Interviewer: The target is a four helix bundle protein from a Myxococcales bacterium: MFGHQRLYCYNLCLGVAKRMPELIGSWPSGSGYLVDQLKRALSSVILNIAEGNGRKSIKERRRFFDIAIGSAAEVSSIFDVARAYGYITEPVYEELQSELLQVVRMLYKLK

The starting nanobody, numbered sequentially along its chain, is: QVQLQESGGGLVQPGGSLRLSCTASESSDNIVIMGWYRQISGKERELVARILFELDYTDYSDSVKGRFTITRDNTKNTVYLQMNSLKRGDTAVYYCNAFYWEDDELVEIWGQGTQVTVSS

Folding the sequences together gives this model.
């Protein structure tokens, strides 16, 4: 029943991830700490969605999806910092935050 | 249906090395995560190492960081686990694990497992 929605949620996260190499490639030297945090946090969202989707227990799925939601909030905060430092433009920032919000809303619905 | 074929286990002395391999039967386009878990006798299966393909991001358990390395060969749909500085506590059945898309479902699959024994 929720297979199409879980696929869409995962693919939305993956779509954000696919844009990161080009996006962060334009960031100045000295941004490595933020790039590392971004990669870790975004990977955490994706990995926890996958783990939660594979669980038969509703309690275990909710635990993994809760971790994914927390990691998505971390990604959102990293984009706040990137915008504040001028690493991303306002239109790109707004697009990324909109996609993260959609992921979070879907995770709340699916958990 | 994706199937996983593991190899490379065996008996090794403490301080030795082994290299495990796991090959997926289908294209990596559908596979999103591959890695290794292990089951030490009397314990639950635990993560060892995994790769998220799209970001080429590697994730290791703390117990193996600095000793084990996971790598990927895209041309063969294969991941490798290089296990160095092996300890008696690394004795376990090692299972290849993957997540892939089948239609509209994210499916988790497991290999049959390969025994690694660290003994003098």
């Amino acid at each position: 029943m929720f297979g199409h929605q879980r696929l869409y949620c995962y693919n939305l996260c993956l779509g954000v991830a696919k844009r990161m190499p080009e996006l962060i490639g334009s960031w100045p030297s000295g941004s490595g700490y933020l790039v590392d945090q971004l990669k870790r946090a975004l990977s955490s969202v994706i990995l926890n969605i996958a783990e939660g989707n594979g669980r038969k227990s509703i309690k275990e799925r909710r635990r993994f999806f809760d971790i994914a939601i927390g990691s998505a909030a971390e990604v959102s905060s990293i984009f706040d910092v990137a915008r504040a430092y001028g690493y991303i433009t306002e239109p790109v920032y707004e697009e990324l935050q909109s996609e993260l919000l959609q992921v979070v809303r879907m995770l709340y619905k699916l958990k | 249906q994706v199937q996983l074929q593991e190899s490379g286990g065996g008996l090794v002395q403490p301080g030795g090395s082994l290299r495990l391999s796991c090959t997926a039967s289908e294209s990596s386009d559908n596979i999103v995560i591959m890695g290794w878990y292990r089951q030490i006798s009397g314990k639950e299966r635990e993560l060892v190492a995994r790769i998220l393909f799209e970001l080429d991001y590697t994730d290791y358990s703390d117990s193996v960081k600095g000793r084990f390395t996971i790598t990927r060969d895209n041309t063969k749909n294969t991941v490798y686990l290089q296990m160095n500085s092996l300890k008696r506590g690394d004795t376990a059945v090692y299972y290849c694990n993957a997540f892939y898309w089948e239609d509209d479902e994210l499916v988790e699959i497991w290999g049959q497992g390969t025994q690694v024994t660290v003994s003098s």

Designer: Every structure and binding outcome here is computed rather than measured.

Interviewer: Take Glu54→Ala with Leu55→Ile, in the nanobody's CDR2 loop. Glu54 rests against target Leu14 and Lys18, and Leu55 against target Ala17 and Ser43.

Designer: The mutant is expected to be a weaker binder than the starting design, which stays the reference. No reliable binding arrangement emerges. Alanine removes reach and charge, while isoleucine branches closer to the backbone, but their effects cannot be separated.

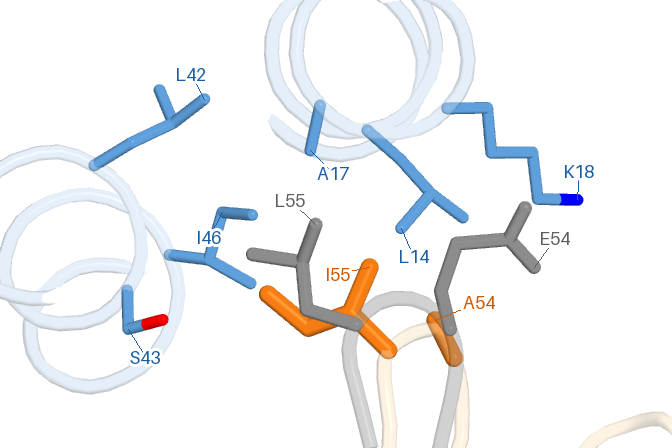
Glu54→Ala and Leu55→Ile near target Leu14, Ala17, Lys18 and Ser43, with old side chains gray, new ones orange and target residues blue. Here and below, any dashes link polar atoms that lie close in one sampled model; some don't hold up in repeat predictions, and the text doesn't count them.

Interviewer: What about Leu55→Phe with Phe99→Tyr? Phe99, in CDR3, lies against target Ala50.

Designer: Together they are predicted to impair binding severely, and the nanobody's placement is uncertain. A ring may crowd position 55, or the added hydroxyl may suit Ala50 poorly.

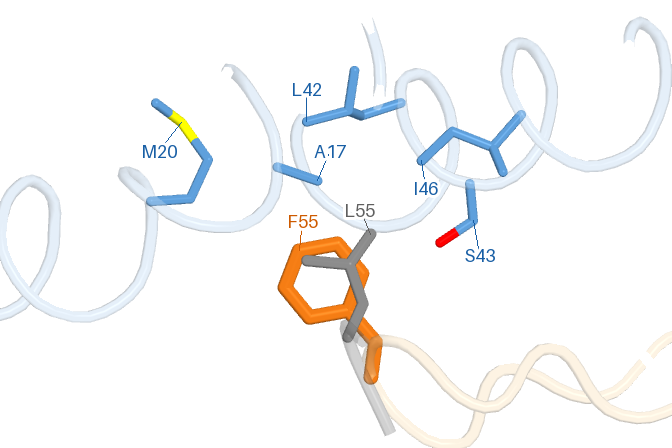
Leu55→Phe near target Ala17, Leu42 and Ser43.

Interviewer: And Leu52→Ser? This CDR2 leucine sits against target Ser43 and Ile46.

Designer: That is expected to hurt badly. There is no dependable structure to inspect, but small, polar serine probably cannot replace leucine's hydrophobic contact with Ile46.

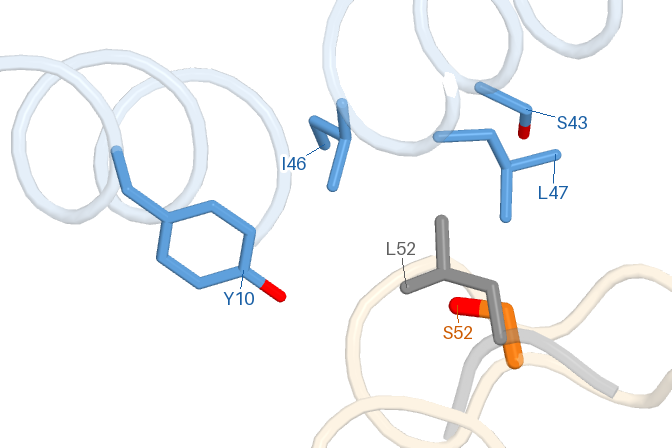
Leu52→Ser, overlaid on the reference pose, near target Ser43 and Ile46.

Interviewer: Consider Ile33→Val with Leu55→Gly. Ile33, in CDR1, touches target Leu47, while Leu55 meets target Ala17 and Ser43.

Designer: A much weaker binder is expected, with no trustworthy fit. Both substitutions remove hydrophobic surface, and glycine may also loosen the loop. Either could be responsible.

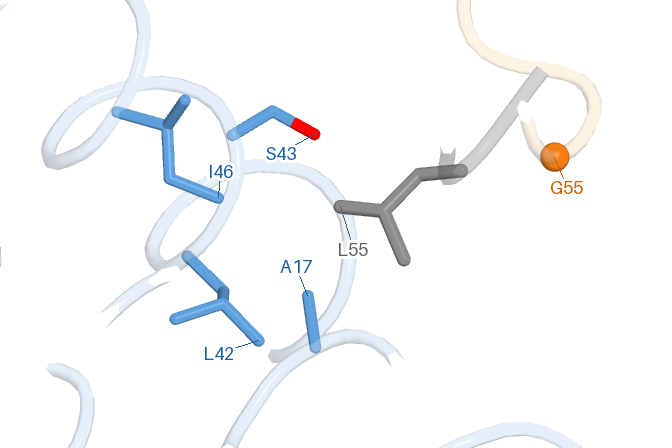
Leu55→Gly, overlaid on the reference pose, near target Ala17 and Ser43.

Interviewer: How about Tyr57→Ile with Phe99→Leu? Tyr57, in CDR2, spans target Arg40, Ser43 and Leu47, and Phe99 covers target Ala50.

Designer: The pair is predicted to be harmful, and the complex is poorly defined. Both positions lose a flat ring, so the smaller replacements may cover the helix less well.

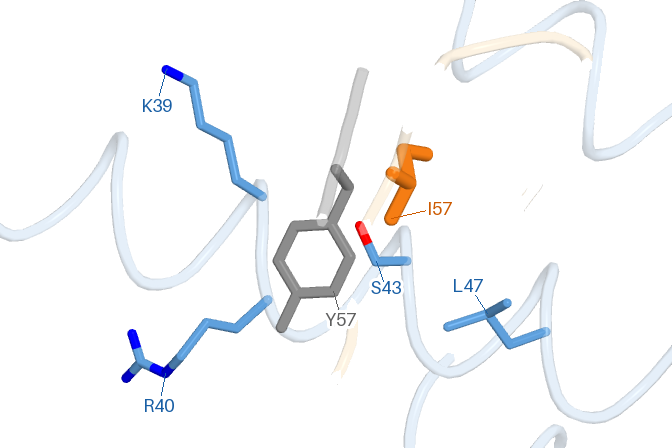
Tyr57→Ile near target Arg40, Ser43 and Leu47.

Interviewer: What does Leu52→Phe do, where leucine meets target Ser43 and Ile46?

Designer: It is predicted to impair binding greatly, again without a credible placement. Since serine also fares badly, this site seems to need leucine's size and shape as well as its hydrophobicity.

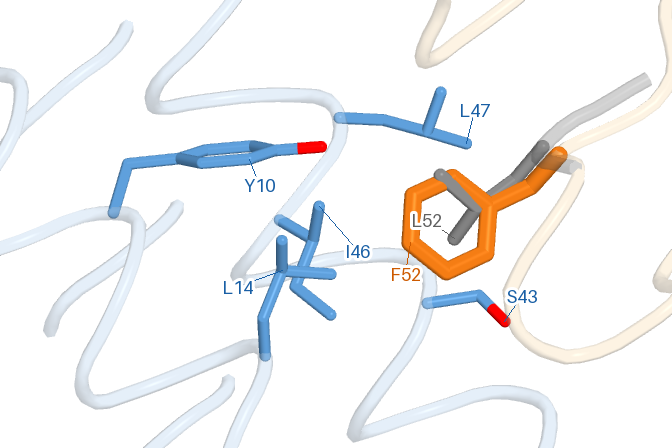
Leu52→Phe near target Tyr10, Ser43 and Ile46.

Interviewer: In CDR3, Trp101 lies against target Leu7 and Tyr10. What of Trp101→Met?

Designer: This is predicted to improve binding, and the mutant becomes the reference. Methionine keeps both contacts. The nanobody's Glu54 gains target Ala17, although its Val32 largely lets go of target Tyr10, and its Asp104 loses a hydrogen bond and packing with target His4. The contacts do not clearly explain the gain, but a flexible side chain may settle more easily than a rigid double ring.

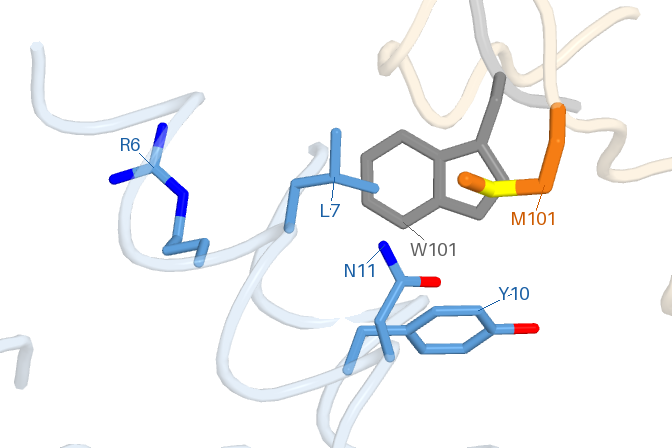
Trp101→Met near target Leu7 and Tyr10.

Interviewer: And Phe99→Trp, where phenylalanine faces target Ala50?

Designer: That is expected to hurt, so Phe99 stays. Tryptophan still touches Ala50 but finds no new partner, suggesting that the extra bulk is awkward to accommodate.

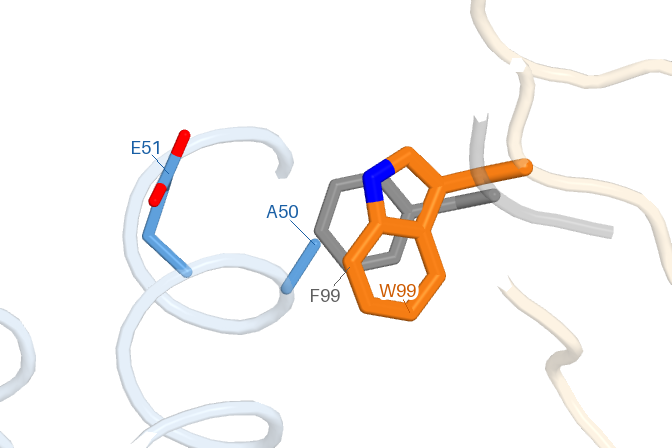
Phe99→Trp near target Ala50 and Glu51.

Interviewer: Take Val32→Ser with Leu55→Ile. Val32, in CDR1, now only grazes target Tyr10, and Leu55 touches target Ala17, Leu42 and Ser43.

Designer: This mutant is expected to be a much stronger binder, and both substitutions enter the reference. Ser32 meets target Leu14, while Ile55 keeps Ala17 and trades its other partners for target Met20, Pro21 and Lys39. The nanobody's Ile33 gains target Tyr10, its Tyr57 moves from target Leu47 to Lys39, and its Leu106 backbone hydrogen bonds to target Asn53. A smaller residue at 32 may let CDR1 sit closer, though neither substitution is isolated here.

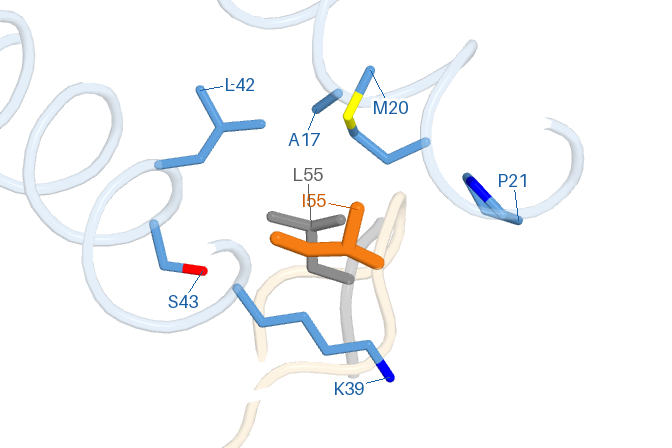
Leu55→Ile near target Ala17, Met20, Pro21 and Lys39.

Interviewer: What about Ile55→Leu, giving up that arrangement, with Asp103→Glu? Asp103, in CDR3, has no lasting target contact.

Designer: The combination is predicted to be helpful and becomes the reference. Leu55 nestles among target Ala17, Met20, Leu42 and Ser43, while Glu103 just brushes target Leu7. The nanobody's Tyr57 returns from target Lys39 to Leu47, and its Met101 reaches target Leu14. Leucine may fit better between the helices, but Glu103 could contribute. Since isoleucine proves dispensable, Ser32 looks the likelier source of the previous gain.

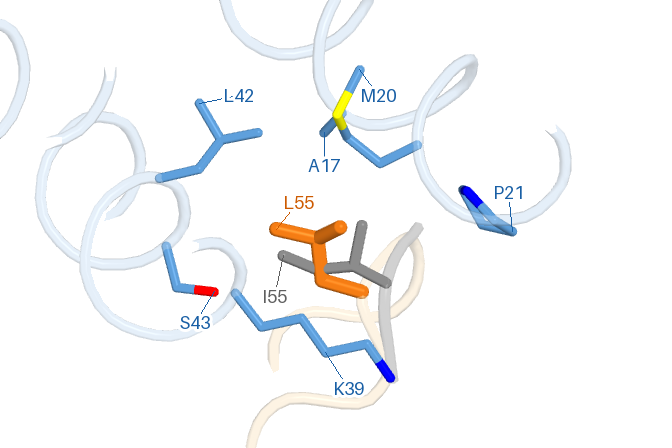
Ile55→Leu near target Ala17, Met20, Leu42 and Ser43.

Interviewer: Consider Phe99→Tyr with Leu106→Gln, both in CDR3. Phe99 touches target Ala50. Leu106 touches target Tyr10 and Ala50, and its backbone bonds to target Asn53.

Designer: They are predicted to be very harmful. Both keep their packing partners, and Gln106 hydrogen bonds to Asn53 and the Ala50 backbone. However, the nanobody shifts: its Ser32 and Met101 lose target Leu14, and its Ile33 loses target Tyr10. The added polar bonds apparently cannot offset the lost packing.

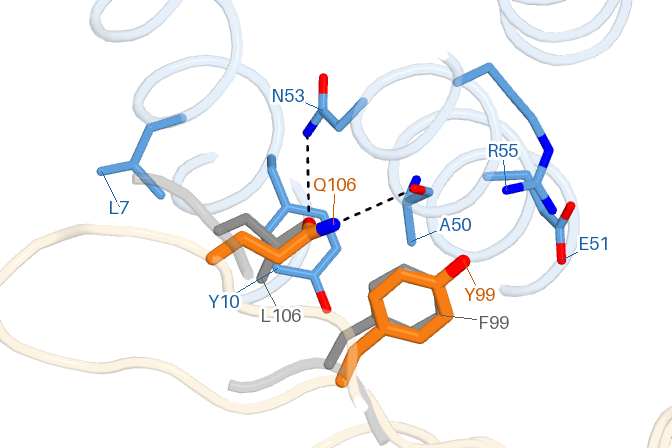
Leu106→Gln and Phe99→Tyr near target Tyr10, Ala50 and Asn53.

Interviewer: And Ser32→Trp, where serine rests on target Leu14?

Designer: Expect a far weaker binder. Tryptophan touches target Tyr10 and Leu14, and the nanobody's Glu54 picks up target Ala17. But its Ile33 loses Tyr10, its Met101 loses Leu14, and its Leu106 loses the backbone bond to target Asn53. The large ring probably displaces its neighbors.

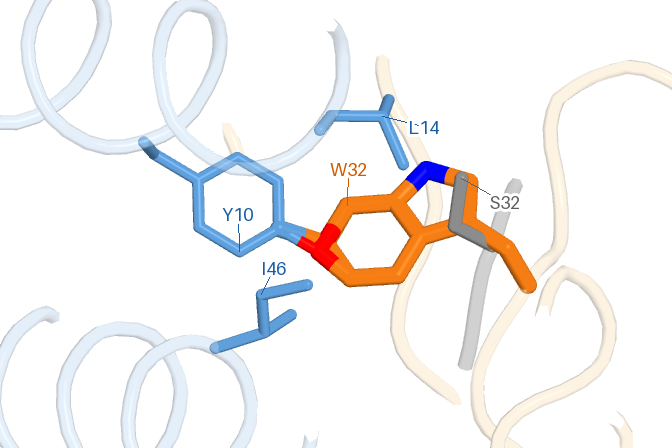
Ser32→Trp near target Tyr10 and Leu14.

Interviewer: How about Glu103→Val with Leu106→Trp? Glu103 skims target Leu7, and Leu106 lies on target Tyr10 and Ala50, its backbone bonded to target Asn53.

Designer: Binding is predicted to be heavily impaired. Val103 makes no persistent contact, and Trp106 keeps the packing but loses the backbone bond. The nanobody's Ser32 trades target Leu14 for a hydrogen bond to Tyr10, which its Ile33 no longer touches. Bulk at 106 may unseat the loops, though Val103 could share responsibility.

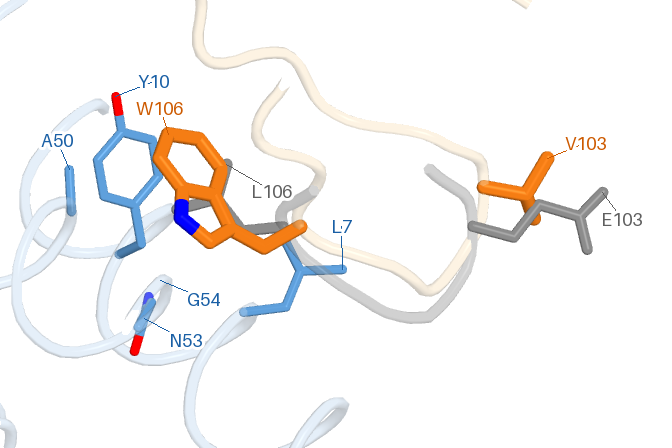
Leu106→Trp and Glu103→Val near target Leu7, Tyr10, Ala50 and Asn53.

Interviewer: Take Tyr57→Arg with Phe99→Tyr. Tyr57 covers target Arg40, Ser43 and Leu47, and Phe99 covers target Ala50.

Designer: These are expected to hurt considerably, and no convincing complex forms in the model. Arginine would bring positive charge near target Lys39 and Arg40. Yet every mutant with Tyr99 also fares badly, so the cause is unresolved.

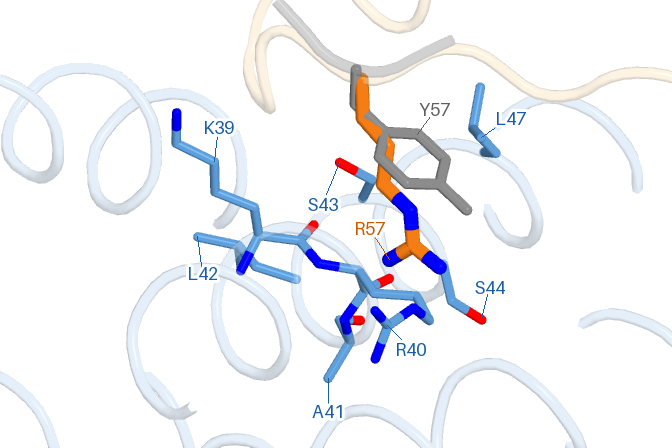
Tyr57→Arg, overlaid on the reference pose, near target Lys39, Arg40 and Leu47.

Interviewer: What about Leu52→Phe with Leu106→Gln? The first leucine contacts target Ser43 and Ile46, and the second target Tyr10, Ala50 and Asn53.

Designer: A much weaker binder is expected, with its position unsettled. Phe52 was damaging by itself earlier and may account for this, so we learn little about Gln106.

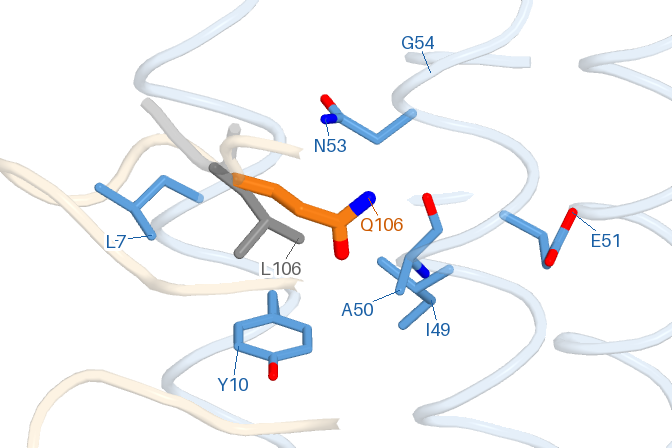
Leu106→Gln, overlaid on the reference pose, near target Tyr10, Ala50 and Asn53.

Interviewer: And Leu52→Lys, at that same spot against target Ser43 and Ile46?

Designer: It is predicted to be highly harmful and yields no reliable arrangement. Burying a charge beside Ile46 is probably costly, and lysine lacks leucine's compact, branched shape.

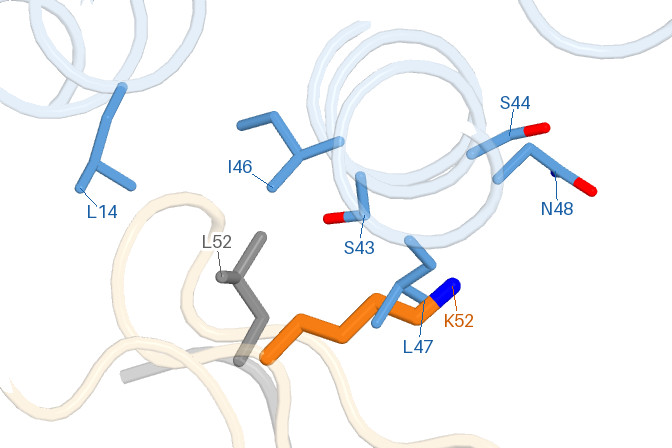
Leu52→Lys, overlaid on the reference pose, near target Ser43, Ile46 and Leu47.

Interviewer: Which design comes out best overall?

Designer: The one carrying Val32→Ser, Trp101→Met and Asp103→Glu, with leucine restored at 55. It has a confidently modelled interface and is expected to be a far stronger binder than the starting nanobody.

Its sequence is: QVQLQESGGGLVQPGGSLRLSCTASESSDNISIMGWYRQISGKERELVARILFELDYTDYSDSVKGRFTITRDNTKNTVYLQMNSLKRGDTAVYYCNAFYMEEDELVEIWGQGTQVTVSS

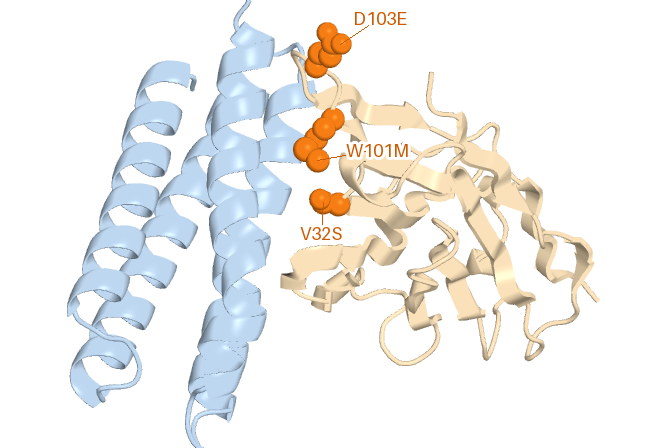
The whole final complex, with the target pale blue, the nanobody pale orange and side chains that differ from the start as orange spheres.

Interviewer: What does this target want from a binder?

Designer: The predictions favor moderately sized hydrophobic side chains fitted closely to its helices. On the nanobody, that means Leu52 against target Ile46, Leu55 by target Ala17, Met20 and Leu42, and flexible Met101 across target Leu7, Tyr10 and Leu14. A small residue at 32 appears to help Ile33 reach target Tyr10 alongside Leu47.

They also favor keeping the nanobody's Tyr57 over target Arg40 and Leu47, and its Phe99 and Leu106 around target Ala50, though most evidence there comes from paired substitutions. Polar support includes the Leu106 backbone bond to target Asn53, plus a hydrogen bond from the nanobody's Tyr37 and a salt bridge from its Arg50 to target Glu51. Those last two residues were never varied.

The predictions argue against tryptophan at 32, 99, 101 and probably 106, against small polar, aromatic or charged replacements for Leu52, and against gaining hydrogen bonds at the expense of packing around target Tyr10 and Leu14.